Side-chain changes in a minibinder against a Deinococcus DUF4440 protein

The target is a DUF4440 domain-containing protein from Deinococcus, and the sequence used may represent one domain of it.

Target sequence: MKRLLLLSLLTALTGASAQTNKPSDAQLLAGAKTFFAEYLAAHAANDGKRVASLYHDSARIIVTRQSATTGNRTLELTGAQYKKLAVSVPLTETPDRYFNVSYQVKGAFVQISAQRQSLSRGYTAPNILFVQPDAAGRFWIMAEQGVQVVK

The binder is a 64-residue minibinder with this starting sequence: MSIARKKFVPNDLTNEQLAELTALYILVQYDADSVDIERSDDAFTFIFTDANGRDRRIRIPIEP

This is the structural model for those sequences.
Amino acid sequence: MKRLLLLSLLTALTGASAQTNKPSDAQLLAGAKTFFAEYLAAHAANDGKRVASLYHDSARIIVTRQSATTGNRTLELTGAQYKKLAVSVPLTETPDRYFNVSYQVKGAFVQISAQRQSLSRGYTAPNILFVQPDAAGRFWIMAEQGVQVVK
Amino acid sequence: MSIARKKFVPNDLTNEQLAELTALYILVQYDADSVDIERSDDAFTFIFTDANGRDRRIRIPIEP
């Protein structure tokens, strides 16, 4: 009497499907890294219009200016306001140094966290971007939170 | 319908609010400690020291 070898036939369904068009976390991270390289390049070129073009019109830009003598002041711009000012104000930017850069997927956004060093002023402060792609795959800044240290 | 009222201005900023917003933009872009604002009849002038230590003056006309 021979022993029956039980060969289980597992029908693997192709789990194919129709998977969504949403970017994966890996695609979001890769896109955010490419985007931040452009952010740095625009700053290094002292090109305020190029920097401003990275912001969605609905972006919320918040800068906290810290002063031990006059107190802290929080300043807020929309992306639309920033773009309008970049057209109207001929600016020269001294490039800051960004280091300790990290990327974290938060749903449809990537949080880009860095330390921003003002080389001319000698302080270091956090800078945080929230970026996401649009339907065409172009990344935009949807929020920015910065800190400046003033006397 | 008047052209001036098509997409009427979404910001109802006064000239002083616009000047303060412009000064904030300069603070951020130039990493300046402060910006002084002078107003004349037809312009704001923004006065500051840039990150290279150069004194700068930027004049922005006020629309009538």
């Amino acid at each position: 009497m021979k022993r029956l070898l039980l060969l289980s036939l597992l029908t693997a369904l192709t789990g194919a499907s129709a998977q969504t068009n949403k970017p994966s976390d890996a695609q979001l991270l890769a896109g955010a890294k490419t985007f931040f390289a452009e952010y740095l390049a625009a700053h290094a070129a002292n090109d305020g219009k190029r920097v401003a073009s990275l912001y969605h019109d609905s972006a919320r830009i918040i800068v906290t200016r810290q002063s031990a003598t006059t107190g802290n002041r929080t300043l807020e711009l929309t992306g639309a306001q920033y773009k309008k000012l970049a057209v109207s104000v001929p600016l020269t930017e001294t490039p800051d140094r960004y280091f300790n850069v990290s990327y974290q997927v938060k749903g449809a956004f990537v949080q880009i966290s860095a330390q921003r060093q003002s080389l001319s002023r000698g302080y270091t402060a956090p800078n945080i971007l929230f970026v996401q792609p649009d339907a065409a795959g172009r990344f935009w800044i949807m929020a920015e939170q910065g800190v400046q240290v003033v006397k | 319908m008047s052209i001036a009222r098509k997409k009427f201005v979404p910001n109802d900023l006064t000239n002083e609010q616009l000047a303060e917003l412009t000064a904030l933009y300069i603070l951020v872009q130039y990493d300046a400690d402060s910006v002084d604002i002078e107003r004349s009849d037809d312009a704001f002038t923004f006065i500051f020291t840039d990150a290279n230590g150069r004194d700068r003056r930027i004049r922005i006309p006020i629309e009538p």

The site on the target comprises a helical stretch from Gln81 to Ser88, the following loop from Val89 to Thr94, and a second loop bearing Ser120 and Arg121. Strands supply further residues, including Val63, Arg65, Arg73, Leu75, Leu77, Ser118, Tyr123 and Gln148.

All structures and binding outcomes are predicted from models of the complex, and none is measured. Each variant is made from and compared with the baseline, the best design so far. Mutations always refer to the binder.

(1) Once Y30F/R56L/I60F is introduced, the predicted interaction with the target weakens. The mutations remove a hydroxyl from the binder's second helix and place leucine and phenylalanine on its third strand. Neither this variant nor the starting design docks reliably, so contacts cannot explain the decline. The starting design remains the baseline.

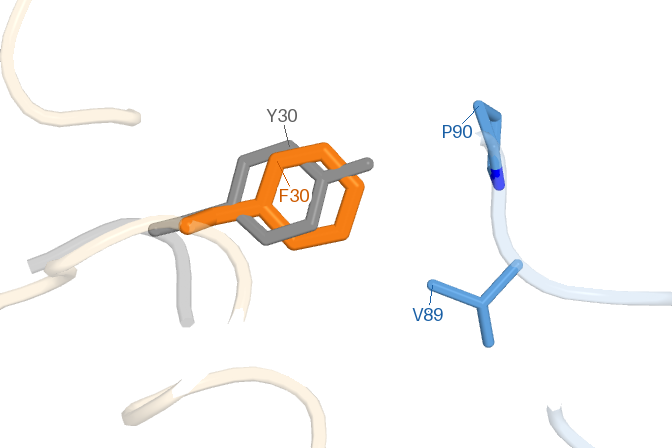
Y30F near target Val89 and Pro90, with the earlier binder overlaid on the new pose, the old side chain in gray, the new one in orange and target residues in blue. Each close-up shows one of several predicted models, with close polar atoms joined by dashes; a bond that most other predictions lack is treated as absent in the text.

(2) If L21R is introduced, binding is expected to stay about the same. A positive charge replaces a hydrophobic side chain on the second helix, but the binder still has no dependable position on the target. The mutation is not retained.

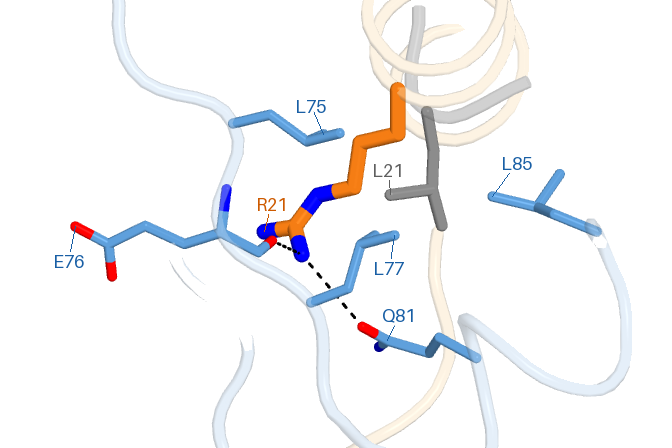
L21R with target Leu75, Glu76, Leu77, Gln81 and Leu85.

(3) Predicted binding after L24V is stronger. The binder now adopts a defined pose, with Val24 on its second helix resting against target Leu75 and Leu77. The shorter side chain may help the helix settle onto these nonpolar strand residues in this background, although there is no reliable earlier pose for comparison. This variant becomes the baseline.

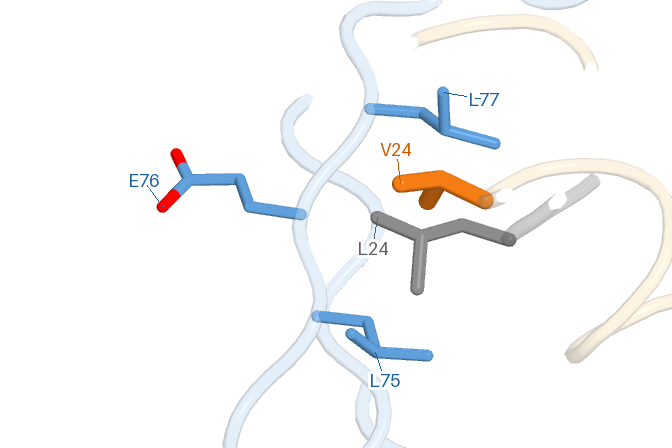
L24V beside target Leu75, Glu76 and Leu77.

(4) For V24Y/A51L, predicted affinity is down. In the baseline, Val24 meets target Leu75 and Leu77, and the loop residue Ala51 meets target Ser120 and Arg121. With both enlarged, the binder's placement becomes uncertain. Crowding is a plausible cause, but neither mutation can be singled out, and both are dropped.

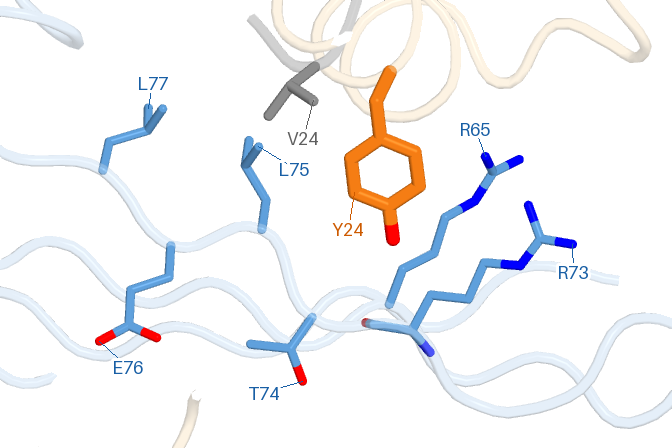
V24Y with target Arg65 and the stretch from Arg73 to Leu77.

(5) The effect of Y25F is to raise predicted affinity greatly. Tyr25, on the second helix, contacts target Tyr82, Leu85 and Val89. Phe25 keeps these partners and adds Leu77, Ala86 and Leu91, suggesting that this largely nonpolar pocket accepts the ring more readily without a hydroxyl to bury. Binder Ile58 also reaches target Pro90, while binder Leu21 and Gln29 lose contacts. Y25F joins the baseline.

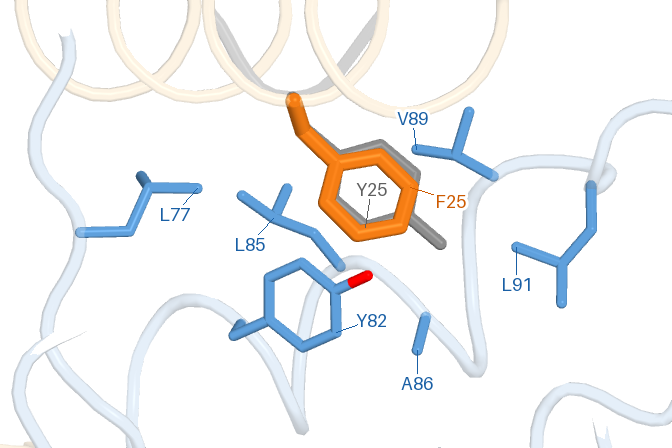
Y25F among target Leu77, Tyr82, Leu85, Ala86, Val89 and Leu91.

(6) Once K6L is introduced, the modeled interaction weakens sharply. Lys6, on the first helix, has no consistent partner, whereas Leu6 touches target Ser88. Binder Val28 gains target Leu75, but binder Phe25 loses target Leu77. Poorer seating of that ring may contribute, though the contacts do not readily explain so large a decline. The baseline is unchanged.

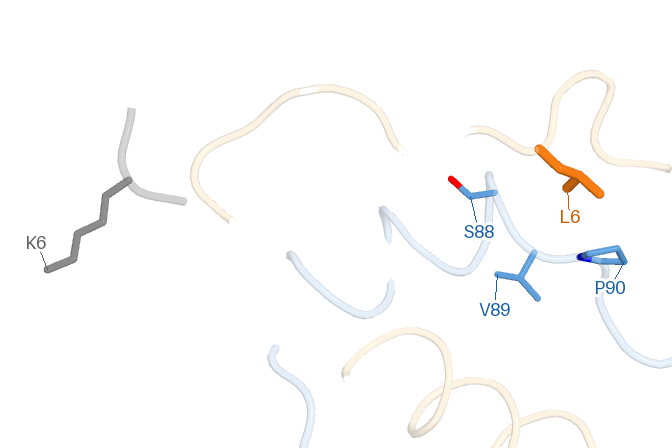
K6L near target Ser88, Val89 and Pro90, with the earlier binder overlaid on the new pose.

(7) If K6L/P10F/T22I is introduced, binding is predicted to improve. Leu6 now lies against target Lys84 and Leu85. In the loop after the first helix, Pro10 contacts target Lys84, whereas Phe10 reaches Leu77, Gln81 and Leu85. Ile22 only grazes target Leu85, on which Thr22 rests in the baseline. Binder Val9 gains packing against target Gln81 and Lys84 and a backbone hydrogen bond to Gln81, while binder Leu21, Val24 and Phe25 give up some contact. Since K6L alone is unfavorable, its companions appear to offset it or change its setting. All three mutations enter the baseline.

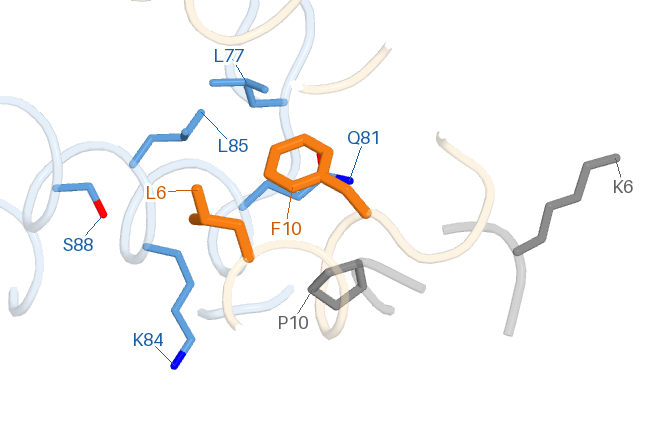
P10F and K6L with target Leu77, Gln81, Lys84, Leu85 and Ser88, with the earlier binder overlaid on the new pose.

(8) Computed binding after A32P/D33E is about the same. In this binder loop, Pro32 preserves the backbone hydrogen bond to target Arg65, and Glu33 preserves the salt bridge to target Arg121. Binder Asp31 trades its interactions with target Ser118 and Tyr123 for a salt bridge to Arg121, possibly an even exchange. Neither mutation is kept.

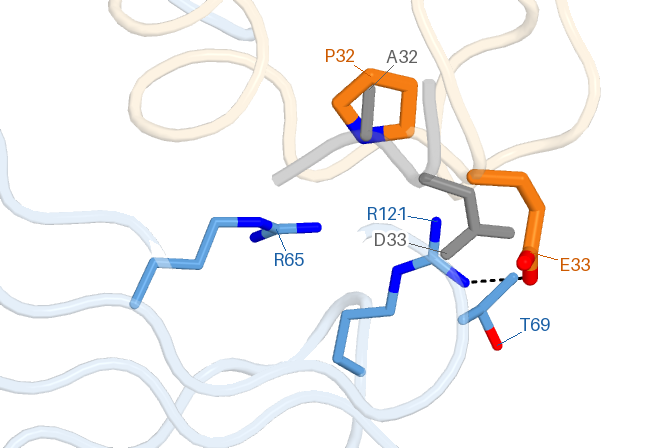
D33E and A32P with target Arg65, Thr69 and Arg121.

(9) F10M registers a fall in predicted affinity. Met10 retains target Leu85 but exchanges Leu77 and Gln81 for Lys84. Binder Leu21 picks up the ring's former partners, while binder Leu6, Val9 and Phe25 lose some packing. A flexible chain probably covers this surface less effectively than a flat ring. Phe10 stays.

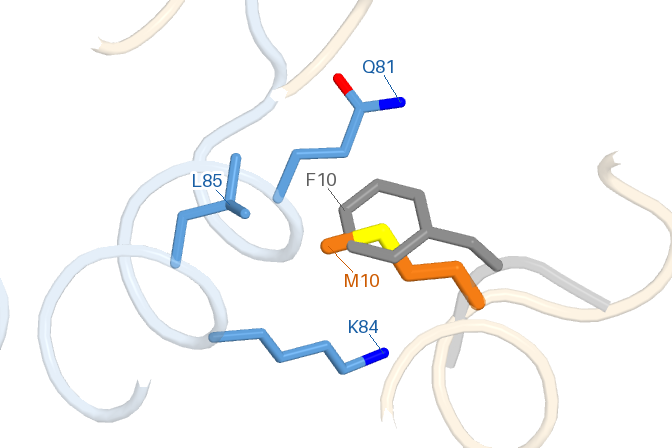
F10M beside target Gln81, Lys84 and Leu85, with the earlier binder overlaid on the new pose.

(10) The effect of F25M is to lower predicted affinity greatly. Phe25 sits among target Leu75, Leu77, Tyr82, Leu85 and Val89, and with methionine the binder no longer docks reliably. Hydrophobicity alone therefore seems insufficient, and the pocket likely needs the breadth and rigidity of the ring. Phe25 is retained.

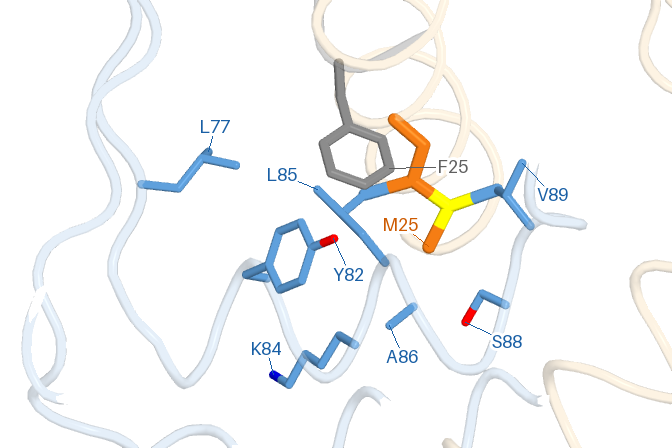
F25M with target residues including Leu77, Tyr82, Leu85 and Val89.

(11) Once V9F/V24L is introduced, the predicted interaction strengthens. Phe9, on the first helix, keeps the backbone hydrogen bond to target Gln81 and the contact with Lys84, but no longer packs against Gln81. Leu24, the starting residue, keeps target Leu75 and adds Arg73. Binder Phe25 exchanges target Leu75 for Ala86, and binder Asp31 and Ala51 lose packing against target Arg121. Neither mutation is isolated, but valine at position 24 is evidently dispensable in this background. Both are carried forward.

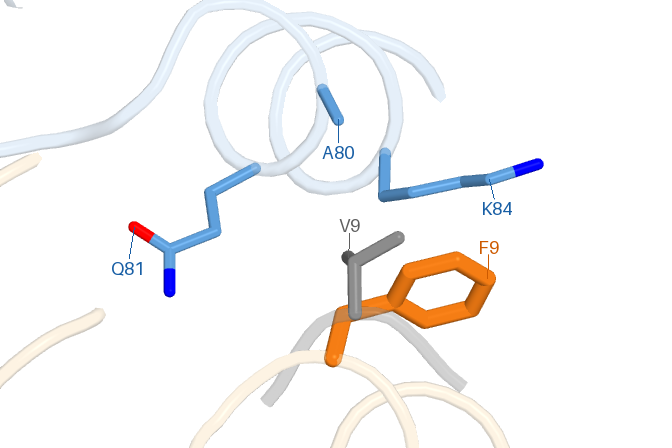
V9F beside target Ala80, Gln81 and Lys84.

(12) If D33E is introduced alone, binding is expected to remain about level. Either acid forms the salt bridge to target Arg121, and binder Asp31 regains packing against that arginine. The loop appears to tolerate a longer side chain with the same charge. The baseline keeps Asp33.

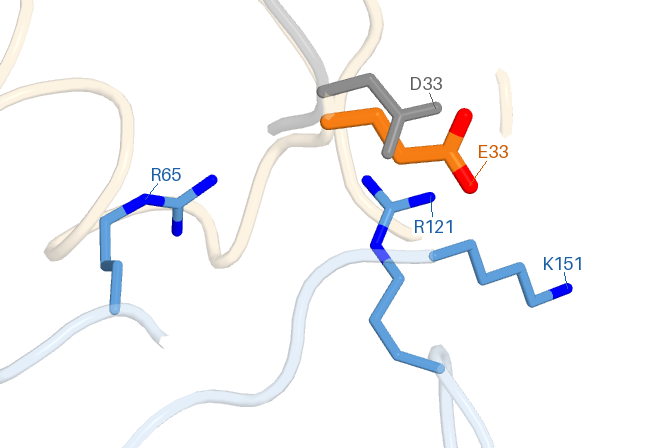
D33E with target Arg65, Arg121 and Lys151.

(13) Predicted binding after R56L is essentially the same. Arg56, on the third strand, only brushes target Thr92, and Leu56 has no persistent partner, consistent with a peripheral position. A new salt bridge from binder Asp31 to target Arg65 and contact between binder Ala51 and target Arg121 bring no evident benefit. The mutation is set aside.

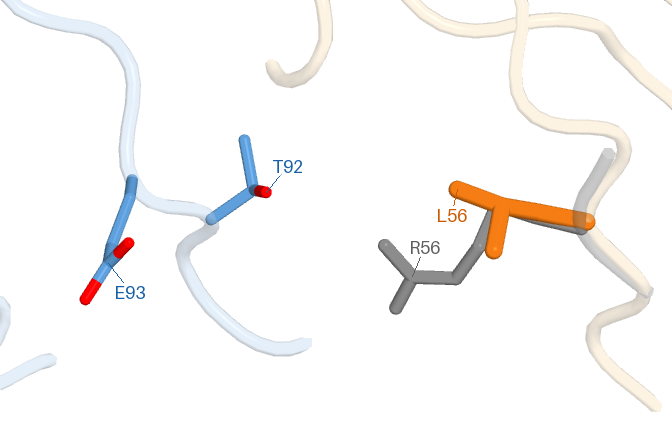
R56L near target Thr92 and Glu93.

(14) For F25Y/V28F/D31G, computed affinity is down. Tyr25 loses target Ala86. Phe28, on the second helix, keeps the valine's contacts and extends its packing to target Thr64, Arg73, Thr74 and Gln148. Gly31 retains the backbone hydrogen bond to target Arg121 but lacks the aspartate's hydrogen bonds to Ser118 and Tyr123 and its packing on Tyr123. Binder Leu27 also loses its backbone hydrogen bond to target Arg65. The polar losses and restored hydroxyl may outweigh the added packing, although their effects cannot be separated. The baseline stands.

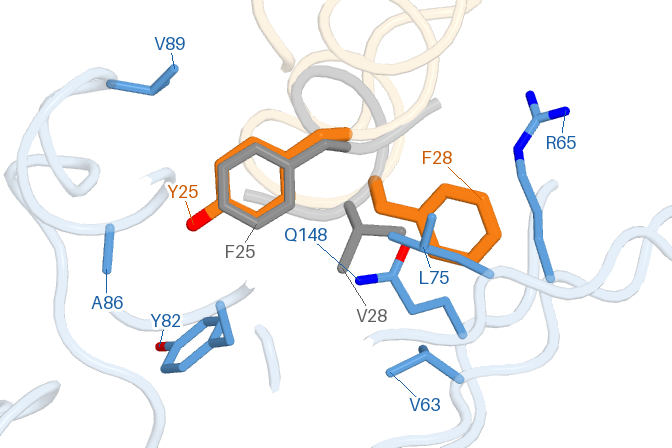
V28F and F25Y with target Val63, Arg65, Leu75, Tyr82, Ala86, Val89 and Gln148.

(15) F10E lowers predicted affinity by a wide margin. Glu10 holds none of the ring's contacts with target Leu77, Gln81 and Leu85, probably because burying a carboxylate against leucines is costly. Binder Leu21 gains target Leu77, but binder Phe9 loses target Gln81 and Lys84, and binder Tyr30 loses target Thr92. The variant is discarded.

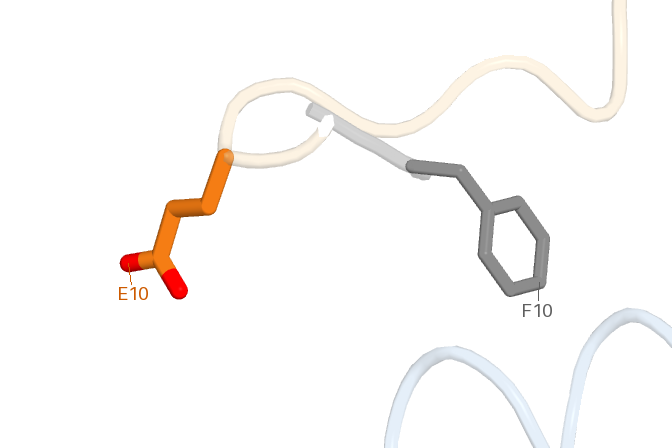
F10E with the earlier binder overlaid on the new pose and no target residue close enough to draw.

(16) Once F10Y is introduced, the modeled interaction weakens greatly. Tyr10 keeps target Leu77, Gln81 and Leu85 and adds a hydrogen bond to the Gln81 backbone, while binder Ala51 gains target Arg121. These contacts do not explain the loss. One possibility is that removing water from the hydroxyl costs more than the new bond returns. Phe10 stays.

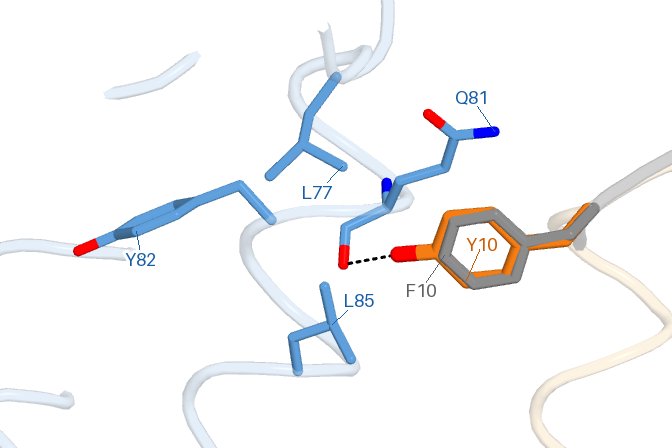
F10Y among target Leu77, Gln81, Tyr82 and Leu85.

(17) If F9W is introduced, binding is predicted to stay about the same. Trp9 preserves the backbone hydrogen bond to target Gln81 and the packing against Lys84, and also reaches Ala80. There seems to be room for a larger ring but little to gain from it. The baseline keeps Phe9.

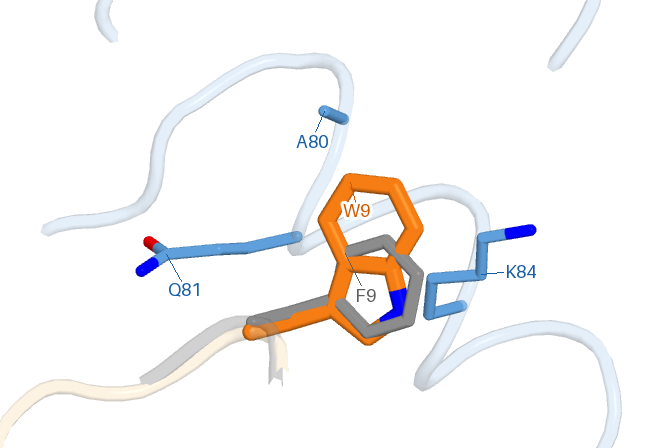
F9W beside target Ala80, Gln81 and Lys84.

(18) Predicted binding after L6N/Y30E/A51Q is much weaker. Asn6 gives up the leucine's contacts with target Lys84 and Leu85. Glu30 loses the tyrosine's packing against target Val89 and its hydrogen bond to the Pro90 backbone, bonding instead to Thr92 and Arg121. Where Ala51 scarcely reaches target Ser120, Gln51 forms hydrogen bonds with Thr92, Thr94 and Ser120. The pose shifts, with binder Leu21 and Leu24 gaining contacts as Phe9, Phe10 and Val28 lose some. The new polar bonds apparently do not replace the lost nonpolar packing, and none of the mutations is kept.

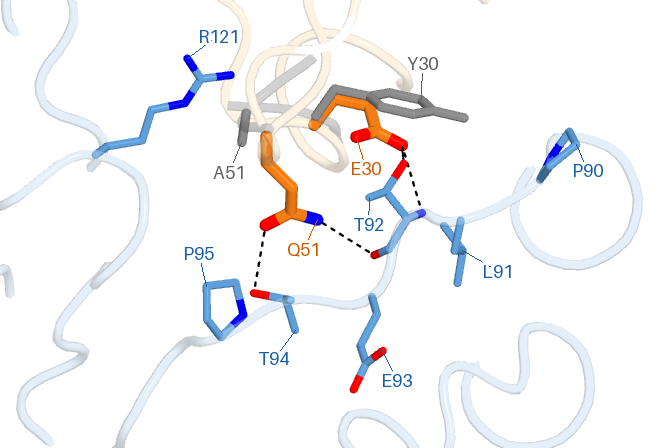
Y30E and A51Q with target Arg121 and the stretch from Pro90 to Pro95.

The best design is variant 11, which differs from the start by K6L/V9F/P10F/T22I/Y25F. It is predicted to bind far better than the starting design, and its interface is modeled with confidence.

Final sequence: MSIARLKFFFNDLTNEQLAELIALFILVQYDADSVDIERSDDAFTFIFTDANGRDRRIRIPIEP

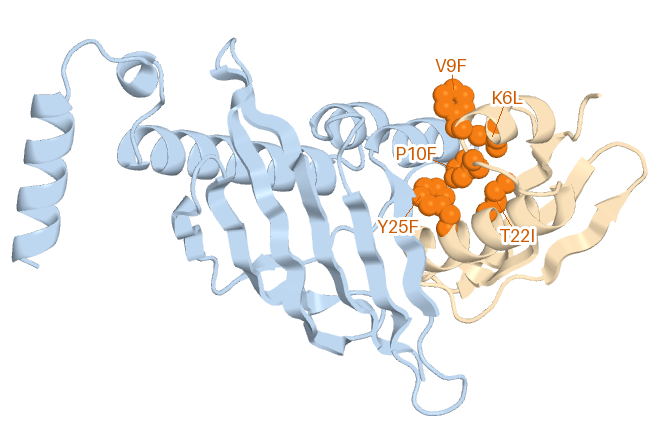
The whole final complex, with the target in pale blue, the binder in pale orange and side chains that differ from the start as orange spheres.

The predictions favor a binder that covers the nonpolar surface around target Leu77, Tyr82, Leu85 and Val89 with phenylalanines at positions 10 and 25. Around these rings, the favored design has an aliphatic side chain at position 24 against target Leu75, and phenylalanine or tryptophan at position 9 against target Lys84. Binder Leu6 fits alongside Phe10 and Ile22 but is unfavorable when introduced alone.

Further along the binder, Val28 rests on the target's strands, Tyr30 lies against target Val89 and Thr92, and Asp31 forms hydrogen bonds with target Ser118 and Tyr123, although none of these is varied alone. Either acid at position 33 pairs with target Arg121. The predictions disfavor methionine or tyrosine at positions 10 and 25, glutamate at position 10, and combined changes that strip the Asp31 side chain or trade packing at positions 6 and 30 for polar contacts, even when those changes add new interactions.